The target was a transcriptional regulator with an XRE-family helix-turn-helix domain from Mesorhizobium sp. RMAD-H1, and the sequence used may represent a single domain of that protein.

Target sequence: MLPFASNLRRRAEELGIPNAEVARRVGLSERRYANYVSGKREPDLATLVRIAEVLGTSPNSLLTDQARKEAQSIKALLQDRLRIAASLMDERSLEITVIQAEAIASVENWKSHPD

The site lay on short helices and the loops between them. A basic patch formed by R31, R32, K40 and R41 adjoined the small or uncharged side chains of A34, N35, V37 and S38, while E13 and the stretch from G16 to A20 made up one flank. The binder was an antibody Fv.

Starting sequences: VH: EVQLQQSGPELVQPGASVKISCKTSGYNFNQLTIHWVKQSHGKSLEWIGGIEPYFSYTSYKQSFKDKATLTVDKSSSTAYMELNSLTSEDSAVYYCATSDEDYWGQGTLVTVSA VL: DILLTQSPAILSVSPGERVSFSCRASQSVGDELHWFQQRINGSPRLLIEYVTERASGIPSRFSGSGSGTDFTLTINSVESEDIADYYCQQDVGSSETFGSGTKLEIK

Structure prediction before any mutation:
Amino acid sequence: MLPFASNLRRRAEELGIPNAEVARRVGLSERRYANYVSGKREPDLATLVRIAEVLGTSPNSLLTDQARKEAQSIKALLQDRLRIAASLMDERSLEITVIQAEAIASVENWKSHPD
Amino acid sequence: EVQLQQSGPELVQPGASVKISCKTSGYNFNQLTIHWVKQSHGKSLEWIGGIEPYFSYTSYKQSFKDKATLTVDKSSSTAYMELNSLTSEDSAVYYCATSDEDYWGQGTLVTVSA
Amino acid sequence: DILLTQSPAILSVSPGERVSFSCRASQSVGDELHWFQQRINGSPRLLIEYVTERASGIPSRFSGSGSGTDFTLTINSVESEDIADYYCQQDVGSSETFGSGTKLEIK
Repeated sequence: MLPFASNLRRRAEELGIPNAEVARRVGLSERRYANYVSGKREPDLATLVRIAEVLGTSPNSLLTDQARKEAQSIKALLQDRLRIAASLMDERSLEITVIQAEAIASVENWKSHPD
Repeated sequence: EVQLQQSGPELVQPGASVKISCKTSGYNFNQLTIHWVKQSHGKSLEWIGGIEPYFSYTSYKQSFKDKATLTVDKSSSTAYMELNSLTSEDSAVYYCATSDEDYWGQGTLVTVSA
Repeated sequence: DILLTQSPAILSVSPGERVSFSCRASQSVGDELHWFQQRINGSPRLLIEYVTERASGIPSRFSGSGSGTDFTLTINSVESEDIADYYCQQDVGSSETFGSGTKLEIK
């Protein structure tokens, strides 16, 4: 219930969009969306995805503690940079990158498992 | 506990306006839209419209767009509905309710004297 | 607007009997069909939302069923406190409509 309901409210405030307007954009009744905002009910997974799309965020961001996610910014930033770089690679370059990344991960895992 | 307390009965003349209040307590006022509902004597309920308090975003049933005006006062956690140009057809009990419709006000009787 | 037709207009039953309220929508409302109770001089009270789900504090003798356009509220064993008017309501999209209501009387 927390943090989902509070993340919905926070995200709508950040975007300057009323909850009633979010409901309309998702294709939900005001009652159904009000139940999510109040924490009375939770959406099914398909509905969660649509809500996240309308709010310009991800299901994971809505489902997890925003404060804890912000505290992991350095590692998360590097992970995002790697993901973006990989999306720009052709298949051969991506294979090489994966082989290198897996080799590094094996060494780190043998020493200790990074979380 | 969540409560919605409405203003008392109104006896008004045709052509006048009336403003009904709905004071809320027991929850975060900005959290839920406040809906307004009309119930004419011996008849069913008819949705008028709603107001989202944080942004003062309103929606109205088409038949009430020129009849009702919804506002809020965030500092007092109070929603208002103003009905203008009253006729005998506006005589009814008017309710406010939260958008999940778990909580309703006690109703406000408006009587428009002929 | 989606028209909700409730039948019958009046139900008269003895305490302990099973009673069913009918609500028919003029077009499909999916699962956005809800039931309210209104006692004499009282405000509407949410009983069932989303066809089958009892609201908080509603006794288990109340249940709902149906789909699409045909919906039923059932009281398994009527009690004297159940004397009231009963309304179905839909809120597909941004507009709401209520049914005409069924009055429950206890013999």

All structures and changes in binding described here came from computer modelling of the interface, and none was measured. Antibody residues are numbered sequentially along each chain and carry the label VH or VL, whereas unlabelled residues belong to the target. In the starting complex, CDR-H2 lay along the flank, and CDR-H3 joined VL in surrounding the basic patch with acidic side chains. A script chose the edits, and each variant was compared with the parent sequence, meaning the best design up to that point.

The edit VH Y54W left the modelled interaction essentially unchanged. The tyrosine, in CDR-H2, had packed against E13, and tryptophan did the same. The larger ring found no additional partner, which suggested that extra aromatic surface had little to offer here. The starting design remained the parent sequence.

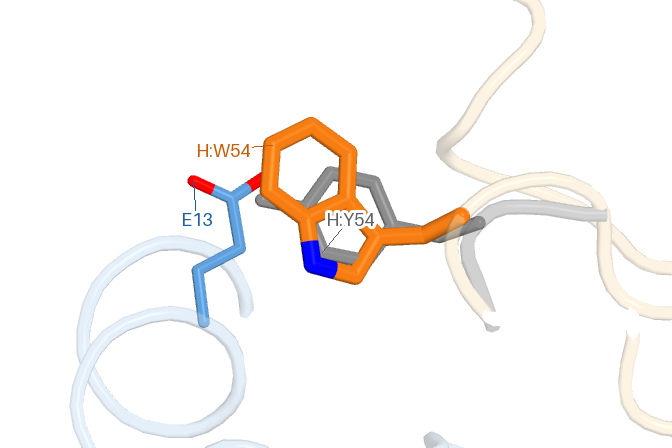
VH Y54W is shown with target E13, with the old side chain in gray, the new one in orange and the target residue in blue. Each close-up shows one of several predicted models, with close polar atoms joined by dashes; the text goes by what most predictions agree on, which may be fewer bonds.

VH E52L was computed to be unfavorable and was not retained. This CDR-H2 glutamate had rested against P18, and with leucine in its place the complex could not be modelled with confidence. Leucine would ordinarily suit a proline neighbor, so the result hinted that the carboxylate mattered, although the glutamate's packing contact alone did not explain why.

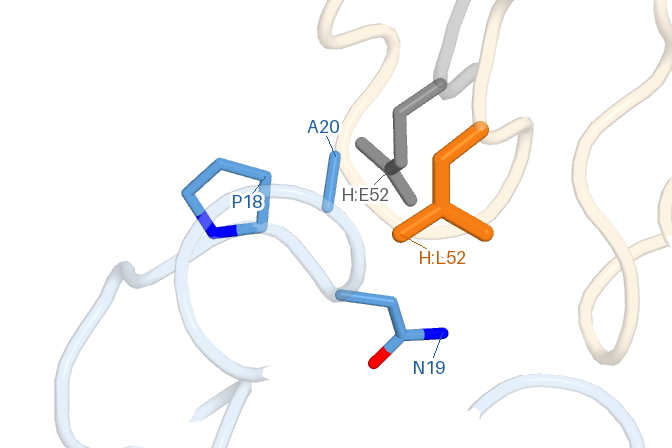
VH E52L is shown with target P18, N19 and A20.

With VH F55D, the modelled interaction became neither stronger nor weaker. The phenylalanine in CDR-H2 had covered G16, I17 and P18, whereas aspartate only grazed P18. Elsewhere, VL E49 lost its salt bridge to R31. The contacts did not explain why these losses were tolerated, but the ring was evidently dispensable in the model. The parent sequence kept its phenylalanine.

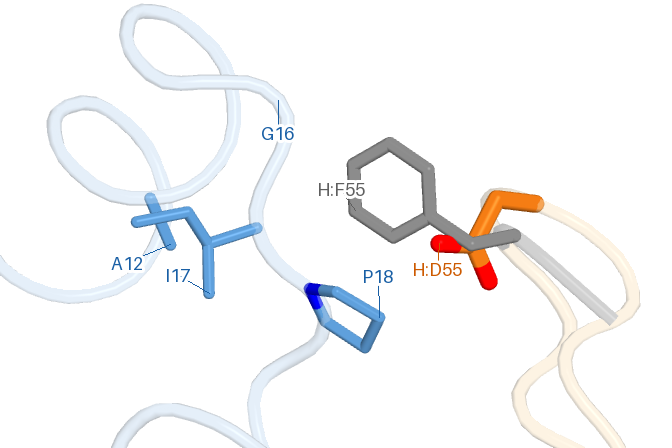
VH F55D is shown with target A12, G16, I17 and P18.

The modelled interaction weakened with VL E49R. This framework glutamate, just before CDR-L2, had formed salt bridges with R31, K40 and R41 and had also packed against R41. The arginine variant yielded no reliable pose. Reversing the charge probably replaced attraction with repulsion in the middle of the basic patch, and the edit was discarded.

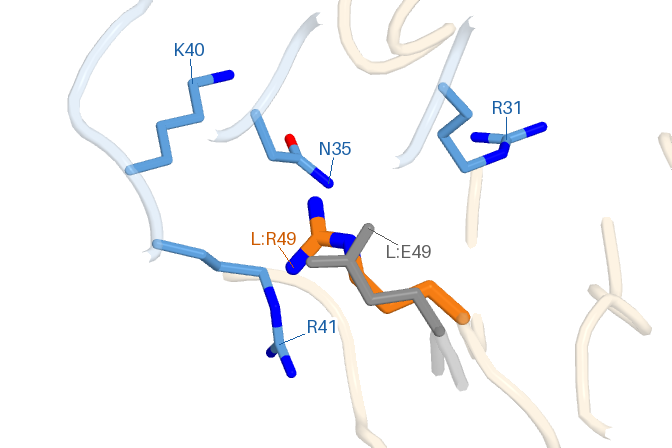
VL E49R is shown with target R31, N35, K40 and R41.

VL G93L was computed to be neutral. Neither the glycine nor the leucine at this CDR-L3 position made a consistent contact with the target. The added hydrophobic side chain apparently had no surface to bury itself against, and the parent sequence stayed as it was.

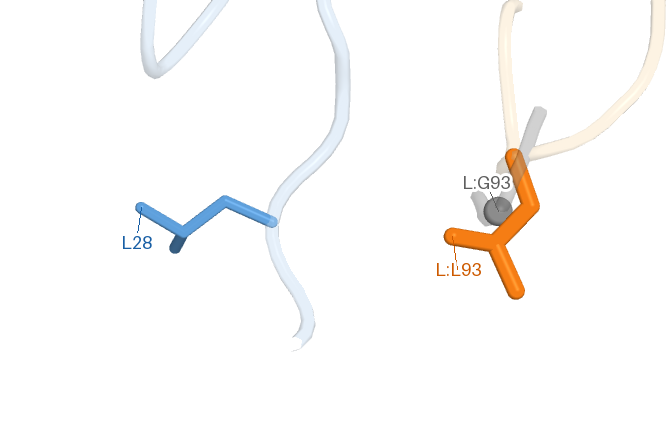
VL G93L is shown with target L28.

For VL Y50N, the modelled interaction stayed about level. The CDR-L2 tyrosine had packed against R31, R32 and R41 and had hydrogen-bonded to N35 and the backbone of R32. The shorter asparagine merely brushed R31 and R32, and the hydrogen bond from VH H35 to E30 also disappeared. The contacts would have suggested a penalty, so this result cautioned against equating a well-connected residue with an essential one. The edit was not adopted.

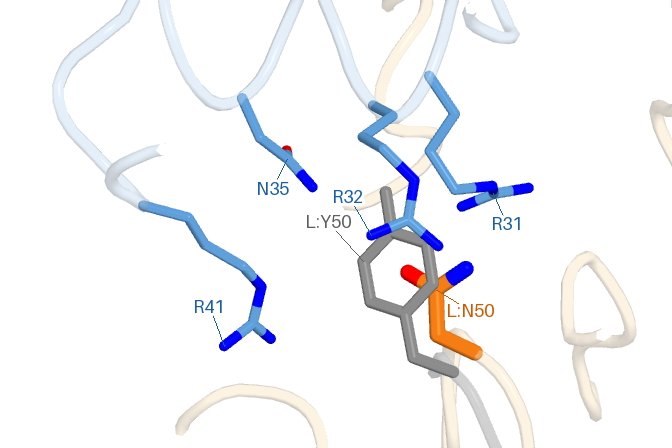
VL Y50N is shown with target R31, R32, N35 and R41.

VH D100T made the modelled interaction much stronger. The aspartate in CDR-H3 had engaged R31 through a backbone hydrogen bond, without forming a salt bridge. Threonine preserved that bond and also packed against A34 and N35. Elsewhere, VL D91 gained packing against R31, while VH H35 lost its hydrogen bond to E30. A compact, uncharged side chain with a methyl group probably fitted this part of the helix better than a carboxylate, which is costly to remove from water when it has no charged partner. This variant became the parent sequence.

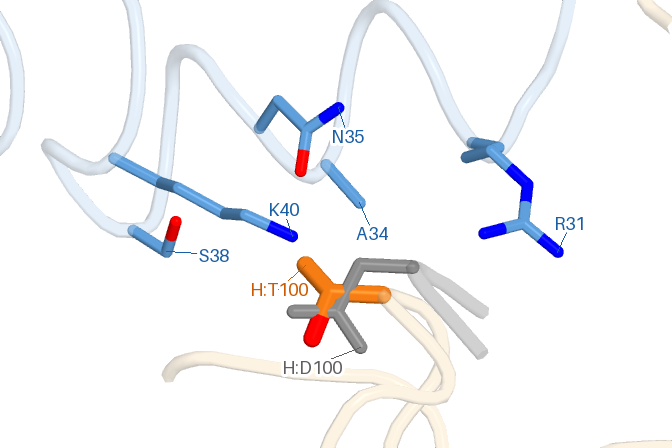
VH D100T is shown with target R31, A34, N35, S38 and K40.

VH E52V was computed to be strongly unfavorable. In the new parent sequence, the CDR-H2 glutamate packed against P18 and N19 and hydrogen-bonded to the backbone of N19 and A20. No dependable pose emerged with valine. Backbone amides at the start of a helix are good partners for a carboxylate, and neither valine nor the earlier leucine could accept their hydrogen bonds. That offered a plausible reason for both results, and the glutamate was kept.

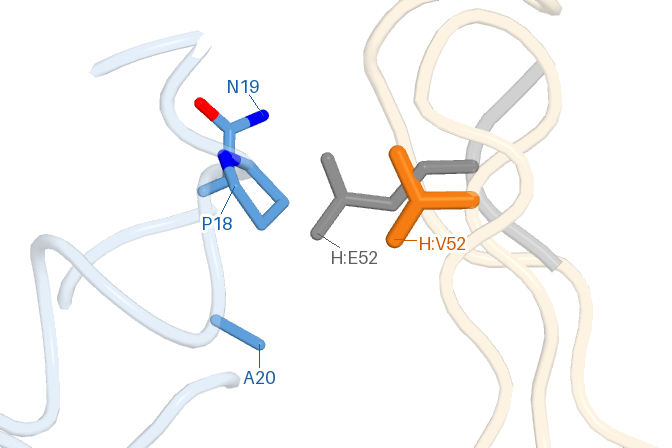
VH E52V is shown with target P18, N19 and A20.

The modelled interaction became much weaker with VH T100W. Tryptophan still touched A34 but gave up the threonine's packing against N35 and the backbone hydrogen bond to R31. The losses extended to other loops: VH Q31 no longer packed against S38 or bonded to the backbone of V37, and VH E52 lost its bond to the backbone of N19. Taken with the aspartate result, this suggested a confined space that suited a small neutral residue but could not hold an indole ring. Threonine remained in the parent sequence.

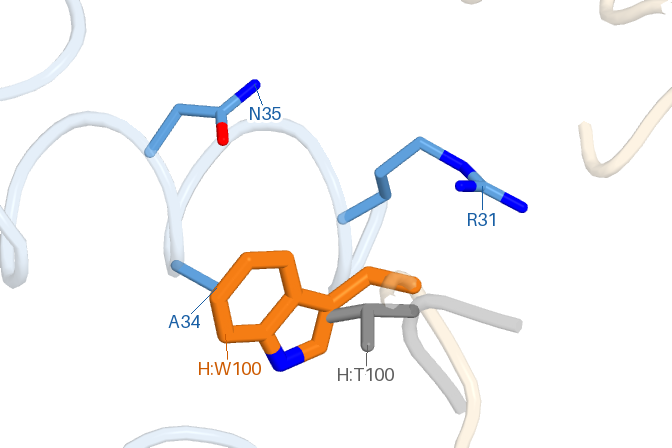
VH T100W is shown with target R31, A34 and N35, with the previous binder superimposed on the new pose.

VL S94A had no appreciable effect on the modelled interaction. The serine in CDR-L3 had made only glancing contact with E30, and alanine made no persistent contact at all. The hydroxyl group therefore seemed to contribute little, and the edit was not carried forward.

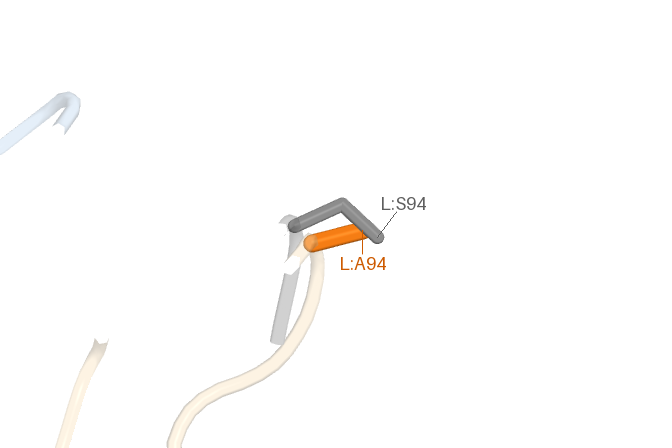
VL S94A is shown with no target residue near enough to be drawn.

VH D102S was computed to be highly unfavorable. The aspartate, at the end of CDR-H3, had formed a salt bridge with K40, and the serine variant could not be placed confidently on the target. Serine is shorter and uncharged, so loss of the ion pair was the likely cause. Unlike the aspartate originally at VH position 100, this one had a direct charged partner, and it was retained.

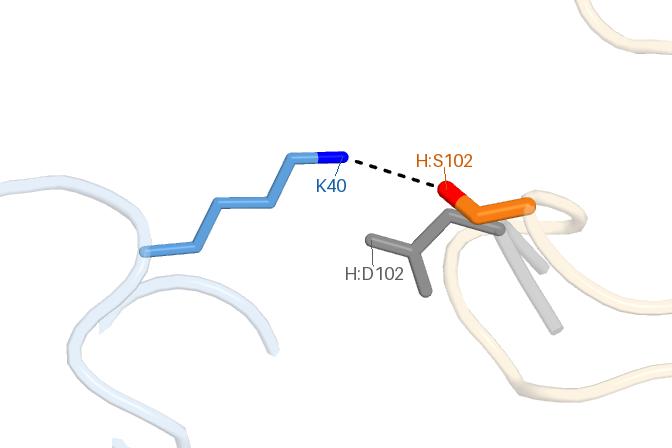
VH D102S is shown with target K40.

With VH Y54K, the modelled interaction was about the same as that of the parent sequence. Lysine packed against E13 as tyrosine had, but formed no salt bridge despite its complementary charge. VH D102 gained packing against K40, and VH Q31 lost packing against S38. Tyrosine, tryptophan and lysine had thus behaved alike at this CDR-H2 position, consistent with a permissive contact at the rim of the interface. The tyrosine stayed.

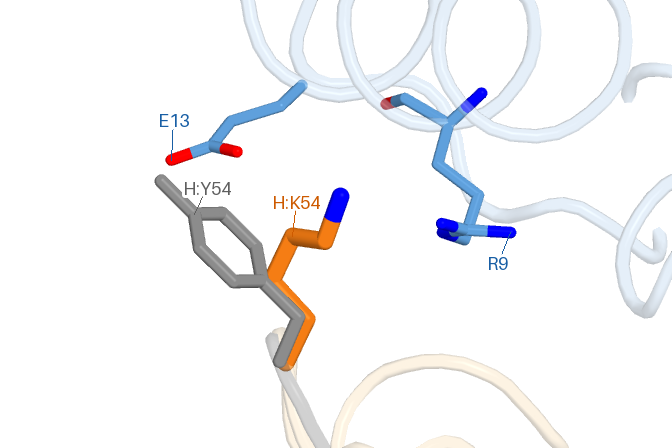
VH Y54K is shown with target R9 and E13.

VH S99L markedly weakened the modelled interaction. The serine at the base of CDR-H3 had only skimmed R31 and A34. The leucine variant made a backbone hydrogen bond to R31, and VH T100 gained packing against the same arginine, but the binder shifted on the target. VH Q31 lost its contacts with S38 and the backbone of V37, and VH E52 lost its packing against P18. The bulkier side chain probably displaced the neighboring loops at a cost that outweighed the local gains, and the edit was dropped.

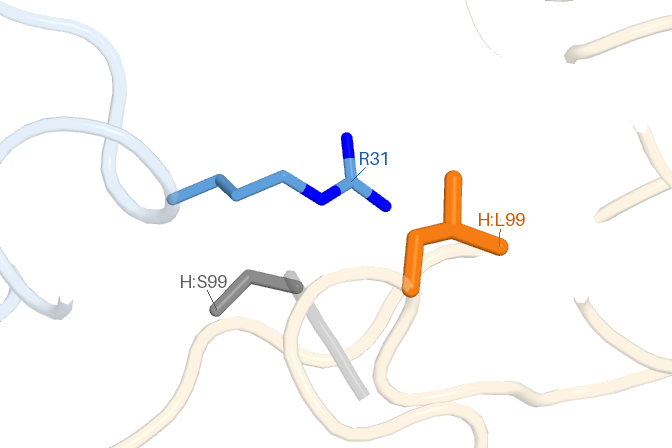
VH S99L is shown with target R31, with the previous binder superimposed on the new pose.

VL A55E was computed to be favorable. The alanine in CDR-L2 had made no lasting contact with the target, whereas glutamate reached K40 and formed a salt bridge. Nearby, VL E49 gained a hydrogen bond to N35 and exchanged packing against R41 for packing against R31. The benefit probably came from placing a long acidic side chain within reach of the basic patch. The edit joined VH D100T in the parent sequence.

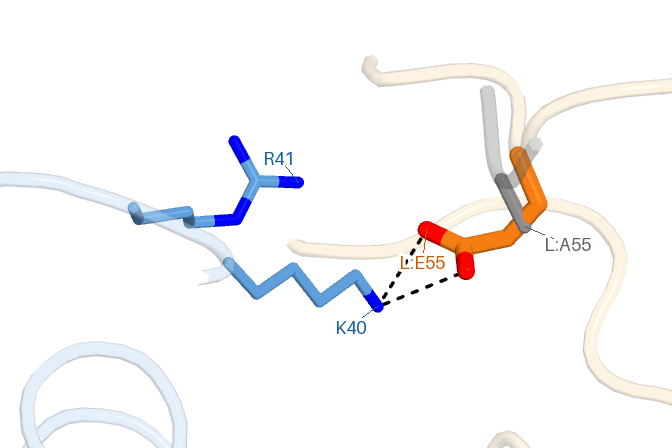
VL A55E is shown with target K40 and R41.

VL G30E left the modelled interaction effectively as it was. This CDR-L1 position made no stable contact with the target as either glycine or glutamate. Added negative charge apparently did little without a basic residue to pair with, and the edit was not kept.

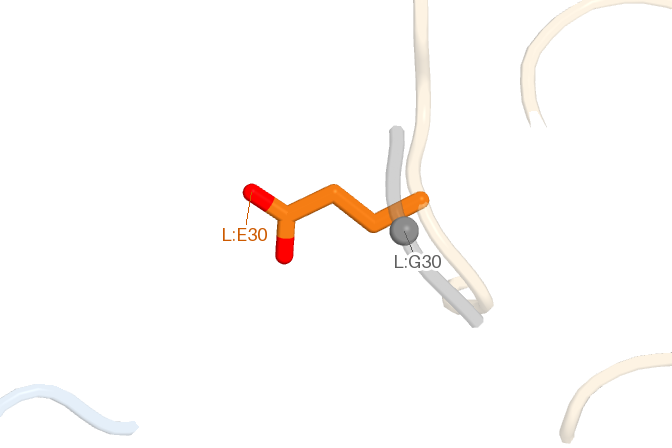
VL G30E is shown with no target residue near enough to be drawn.

The modelled interaction grew stronger with VL D91T. The CDR-L3 aspartate had packed against R31 and formed a salt bridge with it, and threonine kept only the packing. R31 also lost a hydrogen bond from VL H34 and packing from VL E49 and VL Y50. In exchange, VL G93 formed a backbone-to-backbone hydrogen bond with E30, and VH Q31 gained hydrogen bonds to R9 and the backbone of A5. Since R31 still paired with VH E101 and VL E49, the aspartate may have been redundant, and its removal may have let the binder seat better. The edit was carried forward.

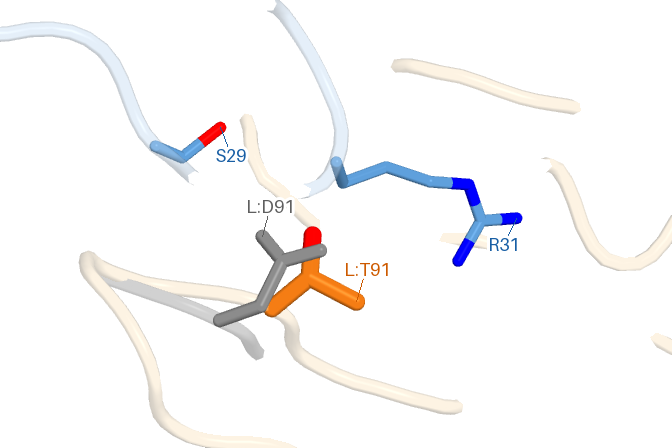
VL D91T is shown with target S29 and R31.

The best design overall was VH D100T + VL A55E + VL D91T. Its modelled interaction was much stronger than that of the starting design, and its interface was predicted with confidence.

Final sequences: VH: EVQLQQSGPELVQPGASVKISCKTSGYNFNQLTIHWVKQSHGKSLEWIGGIEPYFSYTSYKQSFKDKATLTVDKSSSTAYMELNSLTSEDSAVYYCATSTEDYWGQGTLVTVSA VL: DILLTQSPAILSVSPGERVSFSCRASQSVGDELHWFQQRINGSPRLLIEYVTERESGIPSRFSGSGSGTDFTLTINSVESEDIADYYCQQTVGSSETFGSGTKLEIK

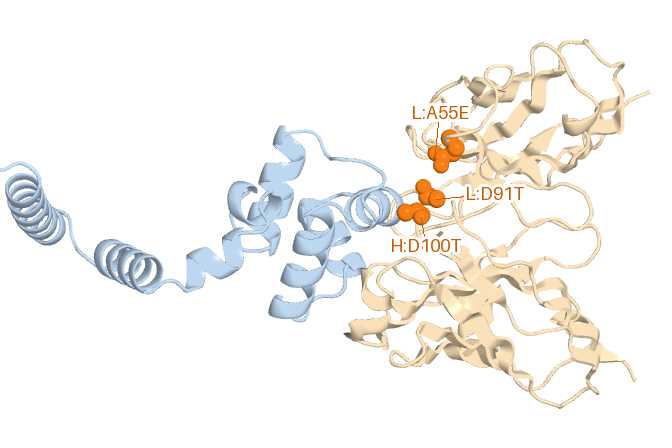
The final complex is shown with the target in pale blue, the binder in pale orange and the side chains that differ from the start as orange spheres.

Overall, the predictions favored acidic side chains that met the basic patch directly: aspartate at VH 102 against K40, and glutamate at VL 49 and VL 55, which bridged to both K40 and R41 in the final complex. They also favored glutamate at VH 52, facing the backbone of N19 and A20. Close to R31, A34 and N35, they preferred small neutral residues, namely serine at VH 99 and threonine at VH 100 and VL 91. VH E101, VL D31 and VL E32 supplied further salt bridges to R31 or R32 but were never varied, while the substitutions tried at VH 54 and 55 and at VL 30, 50, 93 and 94 made little difference. The changes predicted to be worth avoiding were bulk at VH 99 or 100, an aliphatic residue at VH 52, positive charge at VL 49 and loss of the carboxylate at VH 102.